Substitutions in a minibinder against a bacterial SnoaL-like polyketide cyclase

The binder covers a stretch of β-sheet, with neighbouring loops and a helix, on a bacterial SnoaL-like polyketide cyclase. This surface mixes hydrophobic and polar side chains, and the 79-residue binder lays two helices across it.

Target sequence: MAQPVNSSTINQSLSQVNKDIALRLAKEGWGTQPNWQHVWDELMAPDIVYHFNSSPDKIVGLEANKQFNKDLFIGFPKIKQTIENIVAEDDVVIYRSTLEGKQSGPFLGMPATHKTVKINDFTMLKIKDGRITEWWYETNLLSAMQQLGLMPAA

Starting binder: MTEEEKKNLGEMILELRIRKAQLIDQVNMLVKWFNDNVETGKIKVSEEDKKRFLEYVESFERSAKFIEELIKLLEKILN

Predicted structure:
Amino acid sequence: MAQPVNSSTINQSLSQVNKDIALRLAKEGWGTQPNWQHVWDELMAPDIVYHFNSSPDKIVGLEANKQFNKDLFIGFPKIKQTIENIVAEDDVVIYRSTLEGKQSGPFLGMPATHKTVKINDFTMLKIKDGRITEWWYETNLLSAMQQLGLMPAA
Amino acid sequence: MTEEEKKNLGEMILELRIRKAQLIDQVNMLVKWFNDNVETGKIKVSEEDKKRFLEYVESFERSAKFIEELIKLLEKILN
């Protein structure tokens, strides 16, 4: 039986292995990276479930999630992510990040605004046997829409 | 858990608490704006746009609930 991680760092804890998976996803799996789809093939379960906590709808399956990621980077082709905090415990990784980018294309039915958004978000990953099986993403959507001019300012 | 990890976790919990409070305040202000301007008829908004606005408010309320659940999970990890 093959281990989920075949690493030369033999005494690496499960928490550290899972943290490294999340960090690789966040960096090498970022949609501006040339090989991001291959990275997702390695890191994600084929039946991964994605939860956008502002929406009751889930995105089920790796290929559907790749398509959503493509759509995101059509809307925000140069959006950058900075990892601010990361913790891992048992089969869960939670990280906080800052996203910053210009909406120079359409996204989710919204026309290009050509405005820049800078938001703080949280991601929770559930990892089983070295693969992400569930992914929760909580973005500051209200603030983002206000910054893009799509909602009234508070 | 290391002291750095405890500090890291504490920062995440604090940021979530601040964000939840800000989100709740912003949603309450948006709902008040909607009631004062759209429900009264001062600003004419299509029925479709009214529906979209209410769907956004509901999604923001779900975000606040998820943030609270995330805080609970992080506090459990801290302890």

All structures and binding effects here are predicted by computation; none is measured in a laboratory. Each mutant is compared with the reference, the best design so far, initially the starting binder. Substitutions are always in the binder.

1. Problem: Binder Asn8, in the first helix, hydrogen-bonds to target Asn85. Is predicted binding better or worse with p.Asn8Gln? Solution: Neither; it looks about equal, and the reference stays. Glutamine keeps that bond and adds one to the backbone of target Ile86, without evident benefit.

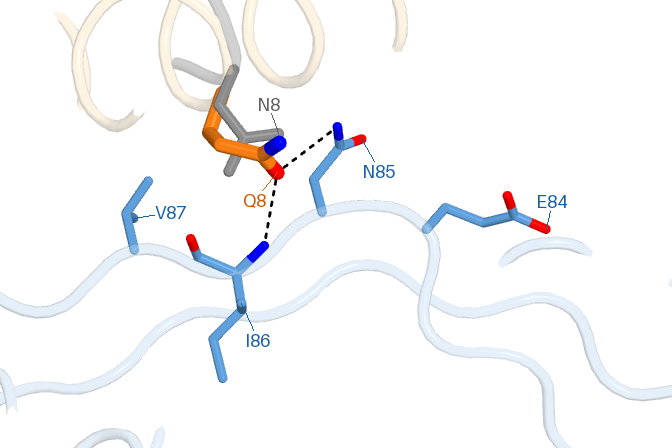
p.Asn8Gln near target Asn85 and Ile86, with the old side chain gray, the new one orange and target residues blue. Each close-up shows one of several predicted models, with close polar atoms joined by dashes; the discussion ignores those that don't recur across predictions.

2. Problem: Binder Leu70, in the second helix, rests against target Ile94, Phe122 and Met124. Is p.Leu70Met predicted to bind better? Solution: No, about the same. Methionine loses Met124 but keeps the other two, probably remaining an adequate hydrophobic filler.

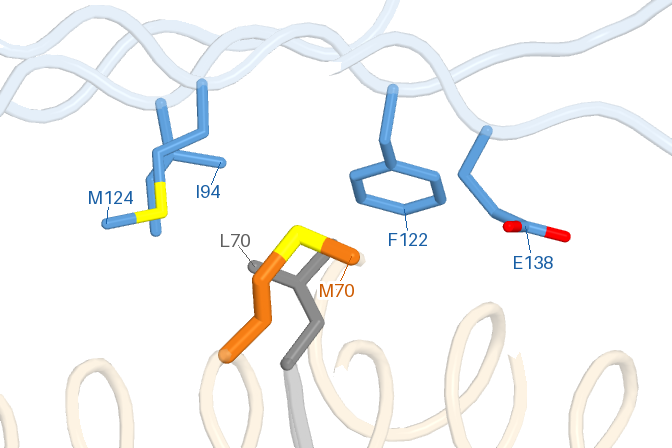
p.Leu70Met with target Ile94, Phe122 and Met124.

3. Problem: Binder Leu16 touches target Phe122, while binder Phe53 has no steady partner. Do p.Leu16Trp and p.Phe53Met together impair binding? Solution: Yes, predicted binding is greatly impaired. Trp16 still meets Phe122, but hydrogen bonds to target Asn85 and Glu138 disappear elsewhere. The bulky indole may crowd the interface, though neither substitution is tested alone.

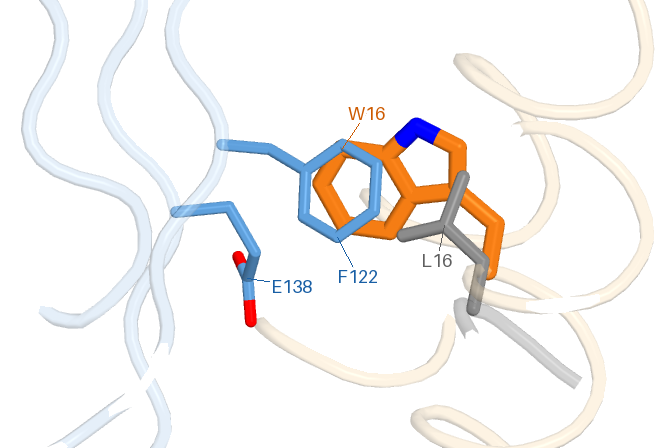
p.Leu16Trp with target Phe122 and Glu138.

4. Problem: Binder Ser63 hydrogen-bonds to target Glu138. Comment on whether p.Ser63Tyr favours or disfavours binding. Solution: It disfavours predicted binding. Tyrosine leans on target Asn53, while the hydrogen bond and binder Ile67's contact with Glu138 both vanish. A large, rigid ring may fit poorly here.

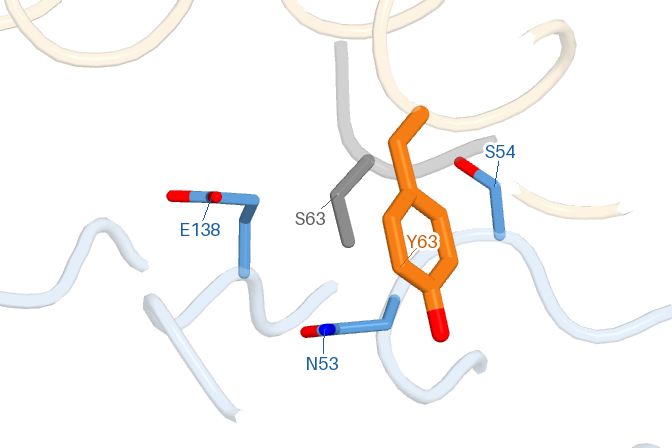
p.Ser63Tyr with target Asn53, Ser54 and Glu138.

5. Problem: Binder Glu11 hydrogen-bonds to target Asn85. Say whether p.Glu11Asp leaves binding better or worse. Solution: Neither; the predictions are about equal. The shorter aspartate only grazes Asn85, so that bond may be dispensable, or offset by new contacts elsewhere with target Asn120 and Met151.

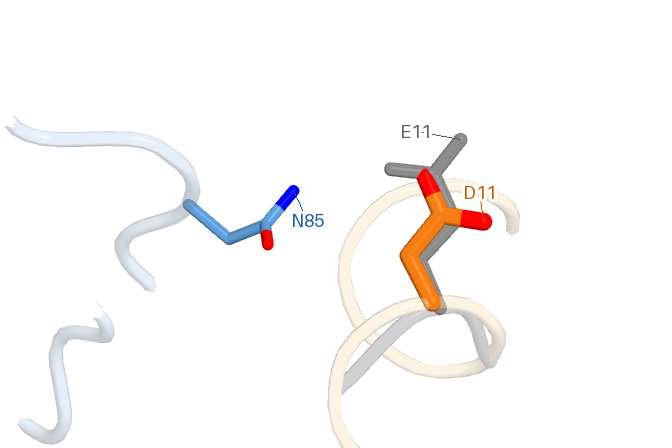
p.Glu11Asp with target Asn85.

6. Problem: Binder Phe66 lies against target Asn53, Met124, Trp136 and Glu138. Does the design bind better with p.Phe66Thr? Solution: No, it is predicted to bind worse. Threonine merely brushes Asn53 and Glu138, and nothing in this mutant appears to make up for the ring's lost coverage.

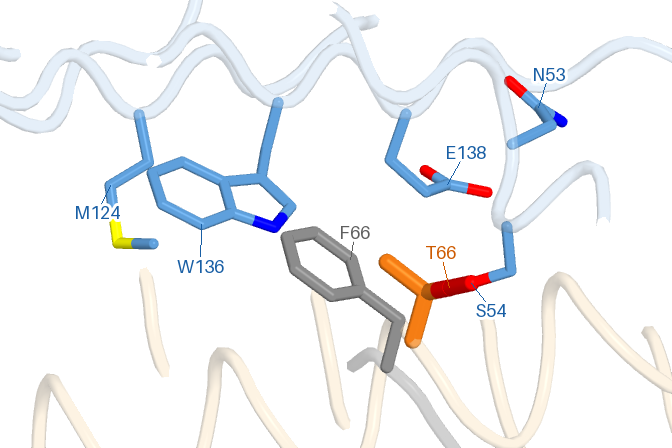
p.Phe66Thr with target Asn53, Met124, Trp136 and Glu138.

7. Problem: Binder Leu30 lacks a steady contact, and Leu73 touches target Ile94. Do p.Leu30Val and p.Leu73Trp impair binding? Solution: No; modelled binding is left intact. Val30 stays unengaged, while Trp73 adds target Glu89 and Val92. There seems to be room for bulk here, but little reward.

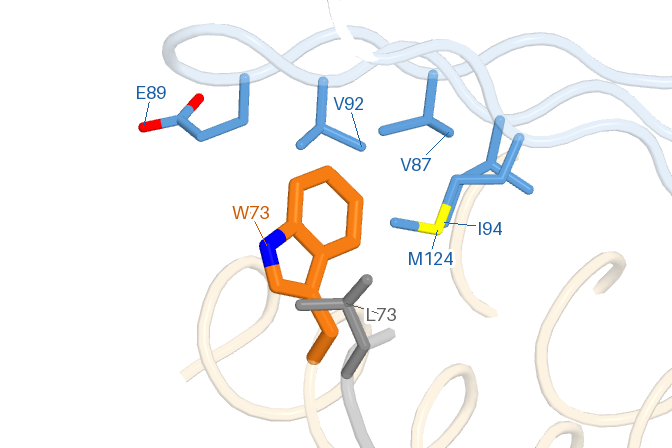
p.Leu73Trp with target Glu89, Val92 and Ile94.

8. Problem: The reference retains Phe66, spanning target Asn53, Met124, Trp136 and Glu138. Does p.Phe66Ile favour or disfavour binding? Solution: It disfavours computed binding. Isoleucine holds only Asn53, suggesting that hydrophobicity alone cannot replace the ring's reach in this setting.

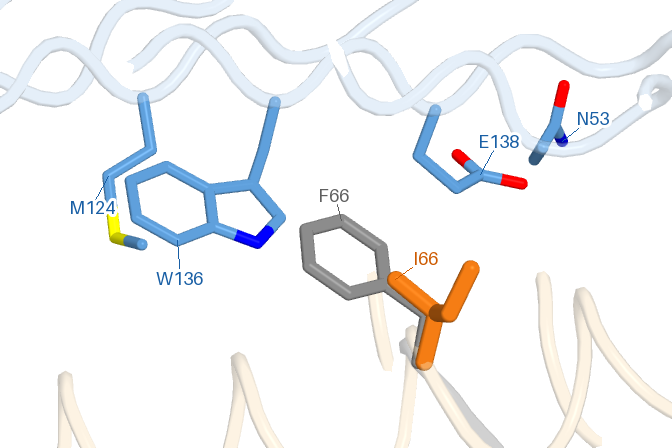
p.Phe66Ile with target Asn53, Met124, Trp136 and Glu138.

9. Problem: Binder Phe60 nestles among target Leu141, Leu142 and Met151. Is binding better or worse with p.Phe60Pro? Solution: Neither; it is predicted to be about equal, although proline usually strains helices. Pro60 has no lasting contact, but the binder shifts. Its Met29, Leu30 and Trp33 reach target Leu142, Leu141 and Met145 respectively, perhaps compensating.

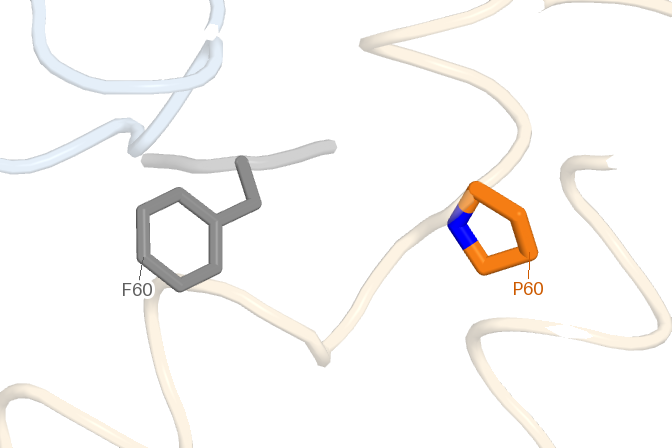
p.Phe60Pro, with the old binder laid onto the new pose and no target residue near enough to draw.

10. Problem: Binder Leu23 and Val27, in the first helix, make no consistent target contact. Do p.Leu23Trp and p.Val27Tyr improve binding? Solution: No, the prediction is about the same. Neither ring settles on the target, which probably explains why the extra bulk adds nothing.

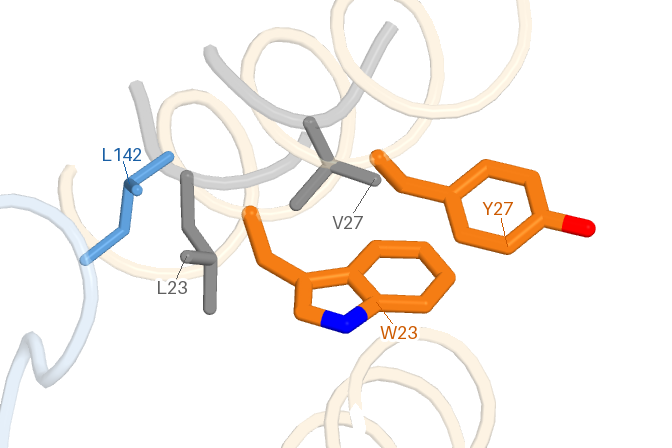
p.Leu23Trp and p.Val27Tyr with target Leu142.

11. Problem: Binder Asp49 has no steady partner, while Phe66 covers target Asn53, Met124, Trp136 and Glu138. Do p.Asp49Arg and p.Phe66Ile together impair binding? Solution: No; predicted binding holds level. Ile66 again keeps only Asn53, Arg49 skims target Met110, and binder Glu15 gains a salt bridge to target Arg96. Comparison with mutant 8 suggests that Arg49 offsets the missing ring, perhaps indirectly.

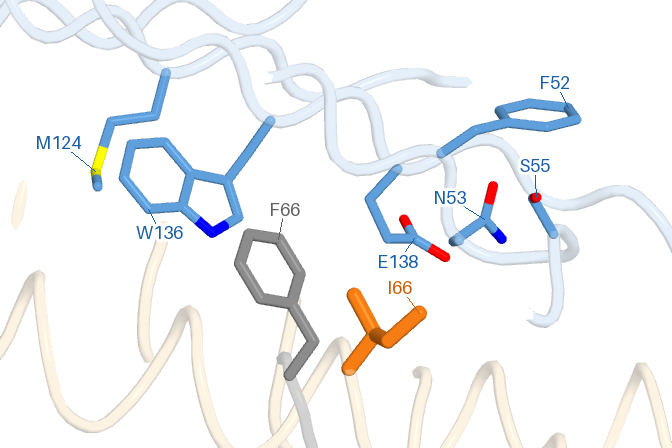
p.Phe66Ile with target Phe52, Asn53, Met124 and Trp136.

12. Problem: Binder Phe53 lacks a steady contact, and Ser59 scarcely reaches target Asn53 and Ser54. Comment on whether p.Phe53Tyr with p.Ser59Leu favours or disfavours binding. Solution: The pair strongly favours predicted binding, and this mutant becomes the reference. Leu59 sits against target Ser54 and Leu141, while Tyr53 stays unengaged. The binder shifts, its Met1 meeting target Val87 and Glu89 as its Asn8 loses the bond to Asn85. Leucine's added hydrophobic contact is a plausible cause, but neither substitution is isolated.

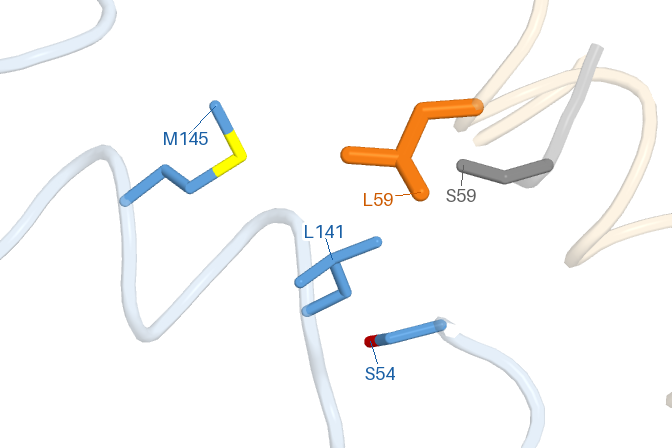
p.Ser59Leu with target Ser54, Leu141 and Met145.

13. Problem: Binder Gln26 now touches target Leu142 and Met151. Say whether p.Gln26Leu binds better or worse than the reference. Solution: Neither; computed binding looks about equal. Leucine keeps both partners, but binder Leu30 and Tyr56 lose Met151, possibly cancelling any hydrophobic gain.

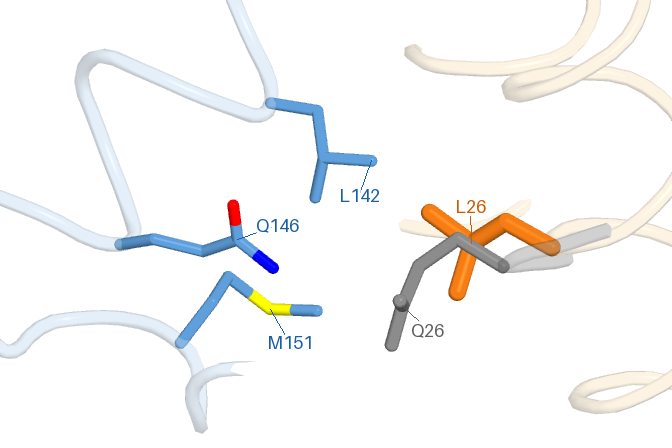
p.Gln26Leu with target Leu142, Gln146 and Met151.

14. Problem: Binder Phe66 now contacts target His51, Phe52, Asn53, Trp136, Tyr137 and Glu138. Is binding better with p.Phe66Asp? Solution: No, it is predicted to be about the same. Aspartate retains only Asn53, so the contacts do not explain this tolerance. This reference may depend less on the ring than the starting binder does.

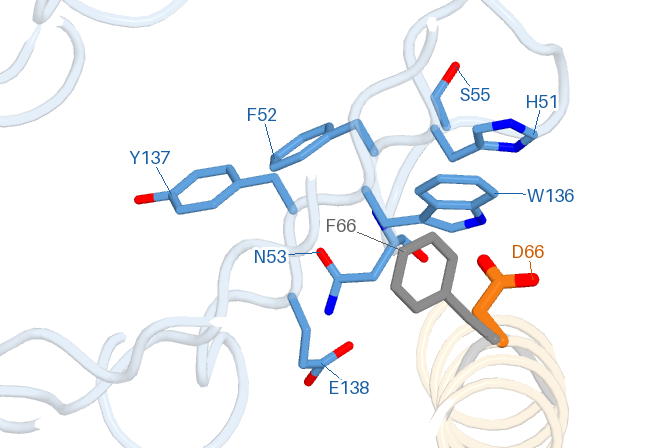
p.Phe66Asp with target His51, Asn53, Trp136 and Glu138.

15. Problem: Binder Gln22 grazes target Leu142, and binder Asp36 has no steady partner. Do p.Gln22Glu and p.Asp36Glu impair binding? Solution: Yes, modelled binding is severely impaired. Neither glutamate engages the target. Binder Met1 releases target Val87 and Glu89, while earlier first-helix contacts with Asn85 and Val87 return. The added negative charge may alter how the binder sits, but the cause remains unclear.

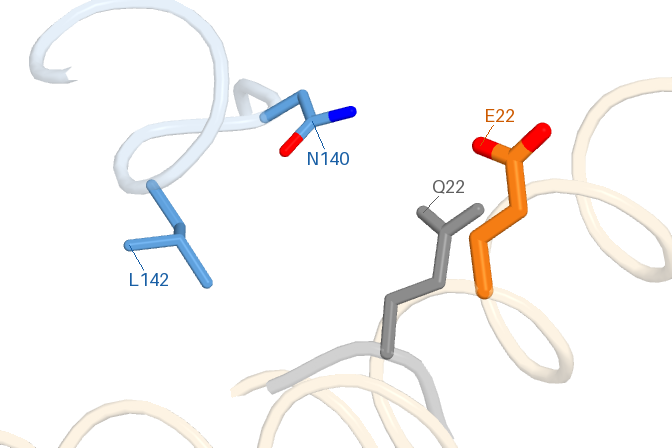
p.Gln22Glu with target Asn140 and Leu142.

16. Problem: Binder Leu74 rests on Ile94 and Met124 of the target's sheet. Does p.Leu74Phe favour or disfavour binding? Solution: It favours predicted binding and joins the reference. Phenylalanine keeps both partners and adds target Phe122, while binder Leu70 trades target Met124 for Trp136. The broader ring probably covers this hydrophobic patch more fully.

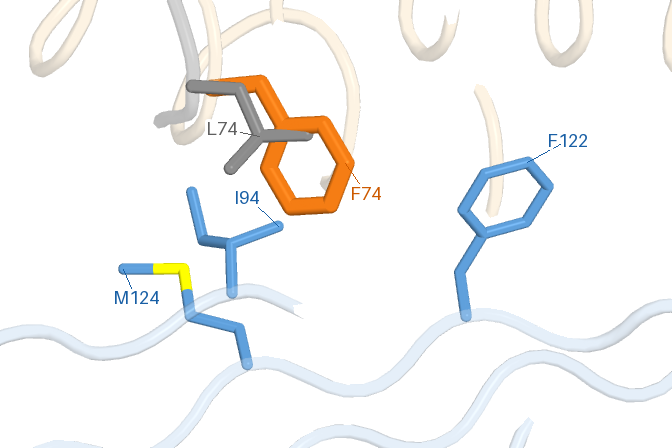
p.Leu74Phe with target Ile94, Phe122 and Met124.

17. Problem: Binder Phe74 touches target Ile94, Phe122 and Met124; binder Ile77 touches Glu89, Val92 and Ile94. Do p.Phe74Lys and p.Ile77Trp leave binding better or worse? Solution: Far worse, by prediction. Lys74 keeps only Ile94, although Trp77 adds target Val87 and Ala88. Placing a charge on a hydrophobic patch is probably costly, but tryptophan may share responsibility.

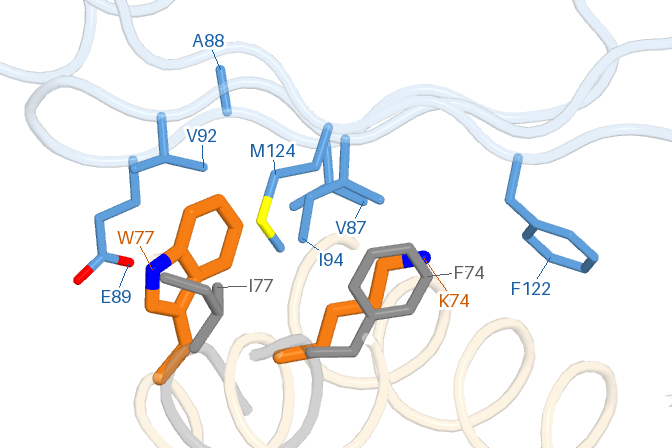
p.Phe74Lys and p.Ile77Trp with target Val87, Glu89, Ile94 and Phe122.

18. Problem: Binder Leu16 contacts target Phe122 and Glu138, and binder Ser63 now hydrogen-bonds to target Asn53. Is binding better with p.Leu16Val and p.Ser63Met? Solution: No, it is expected to be about the same, so the reference stays. Val16 keeps Phe122, and Met63 lies against target Asn53 and Leu141. Packing by the flexible methionine may balance the lost hydrogen bond.

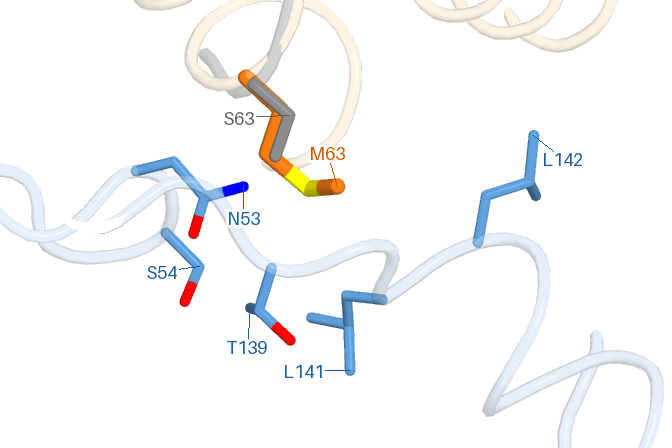
p.Ser63Met with target Asn53, Ser54 and Leu141.

The best design overall is mutant 16, which carries p.Phe53Tyr, p.Ser59Leu and p.Leu74Phe. It is predicted to bind far better than the start, with a confidently modelled interface.

Final sequence: MTEEEKKNLGEMILELRIRKAQLIDQVNMLVKWFNDNVETGKIKVSEEDKKRYLEYVELFERSAKFIEELIKLFEKILN

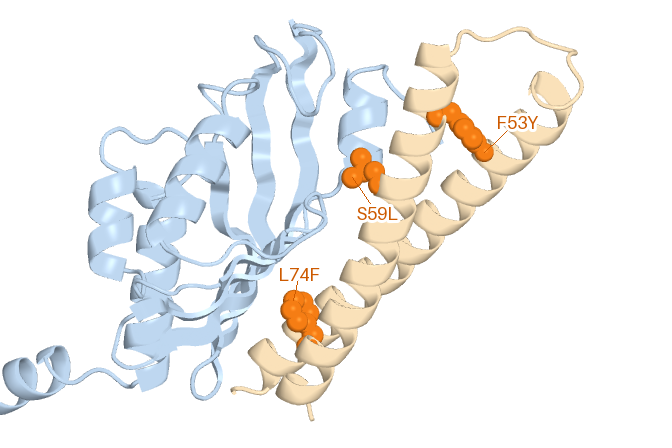
The final complex, with the target pale blue, the binder pale orange and side chains that differ from the start as orange spheres.

The predictions favour hydrophobic coverage of two target patches. On the sheet, Ile94, Phe122 and Met124 suit phenylalanine at binder position 74, with nonpolar neighbours at 70, 73 and 77. Target Leu141, Leu142, Met145 and Met151 are covered by binder Tyr56, Leu59 and Phe60, with Leu59 tested only alongside Tyr53. Polar contacts complete the modelled interface, including salt bridges from binder Glu15 and Arg19 to target Arg96 and Glu138.

Among the other binder positions, the predictions favour a modest aliphatic side chain at 16, serine or a flexible residue at 63, and phenylalanine at 66, although that ring is dispensable in some settings. They argue against tyrosine at 63 and the pairs Trp16 with Met53, Glu22 with Glu36, and Lys74 with Trp77. Extra contacts alone do not reliably improve predicted binding.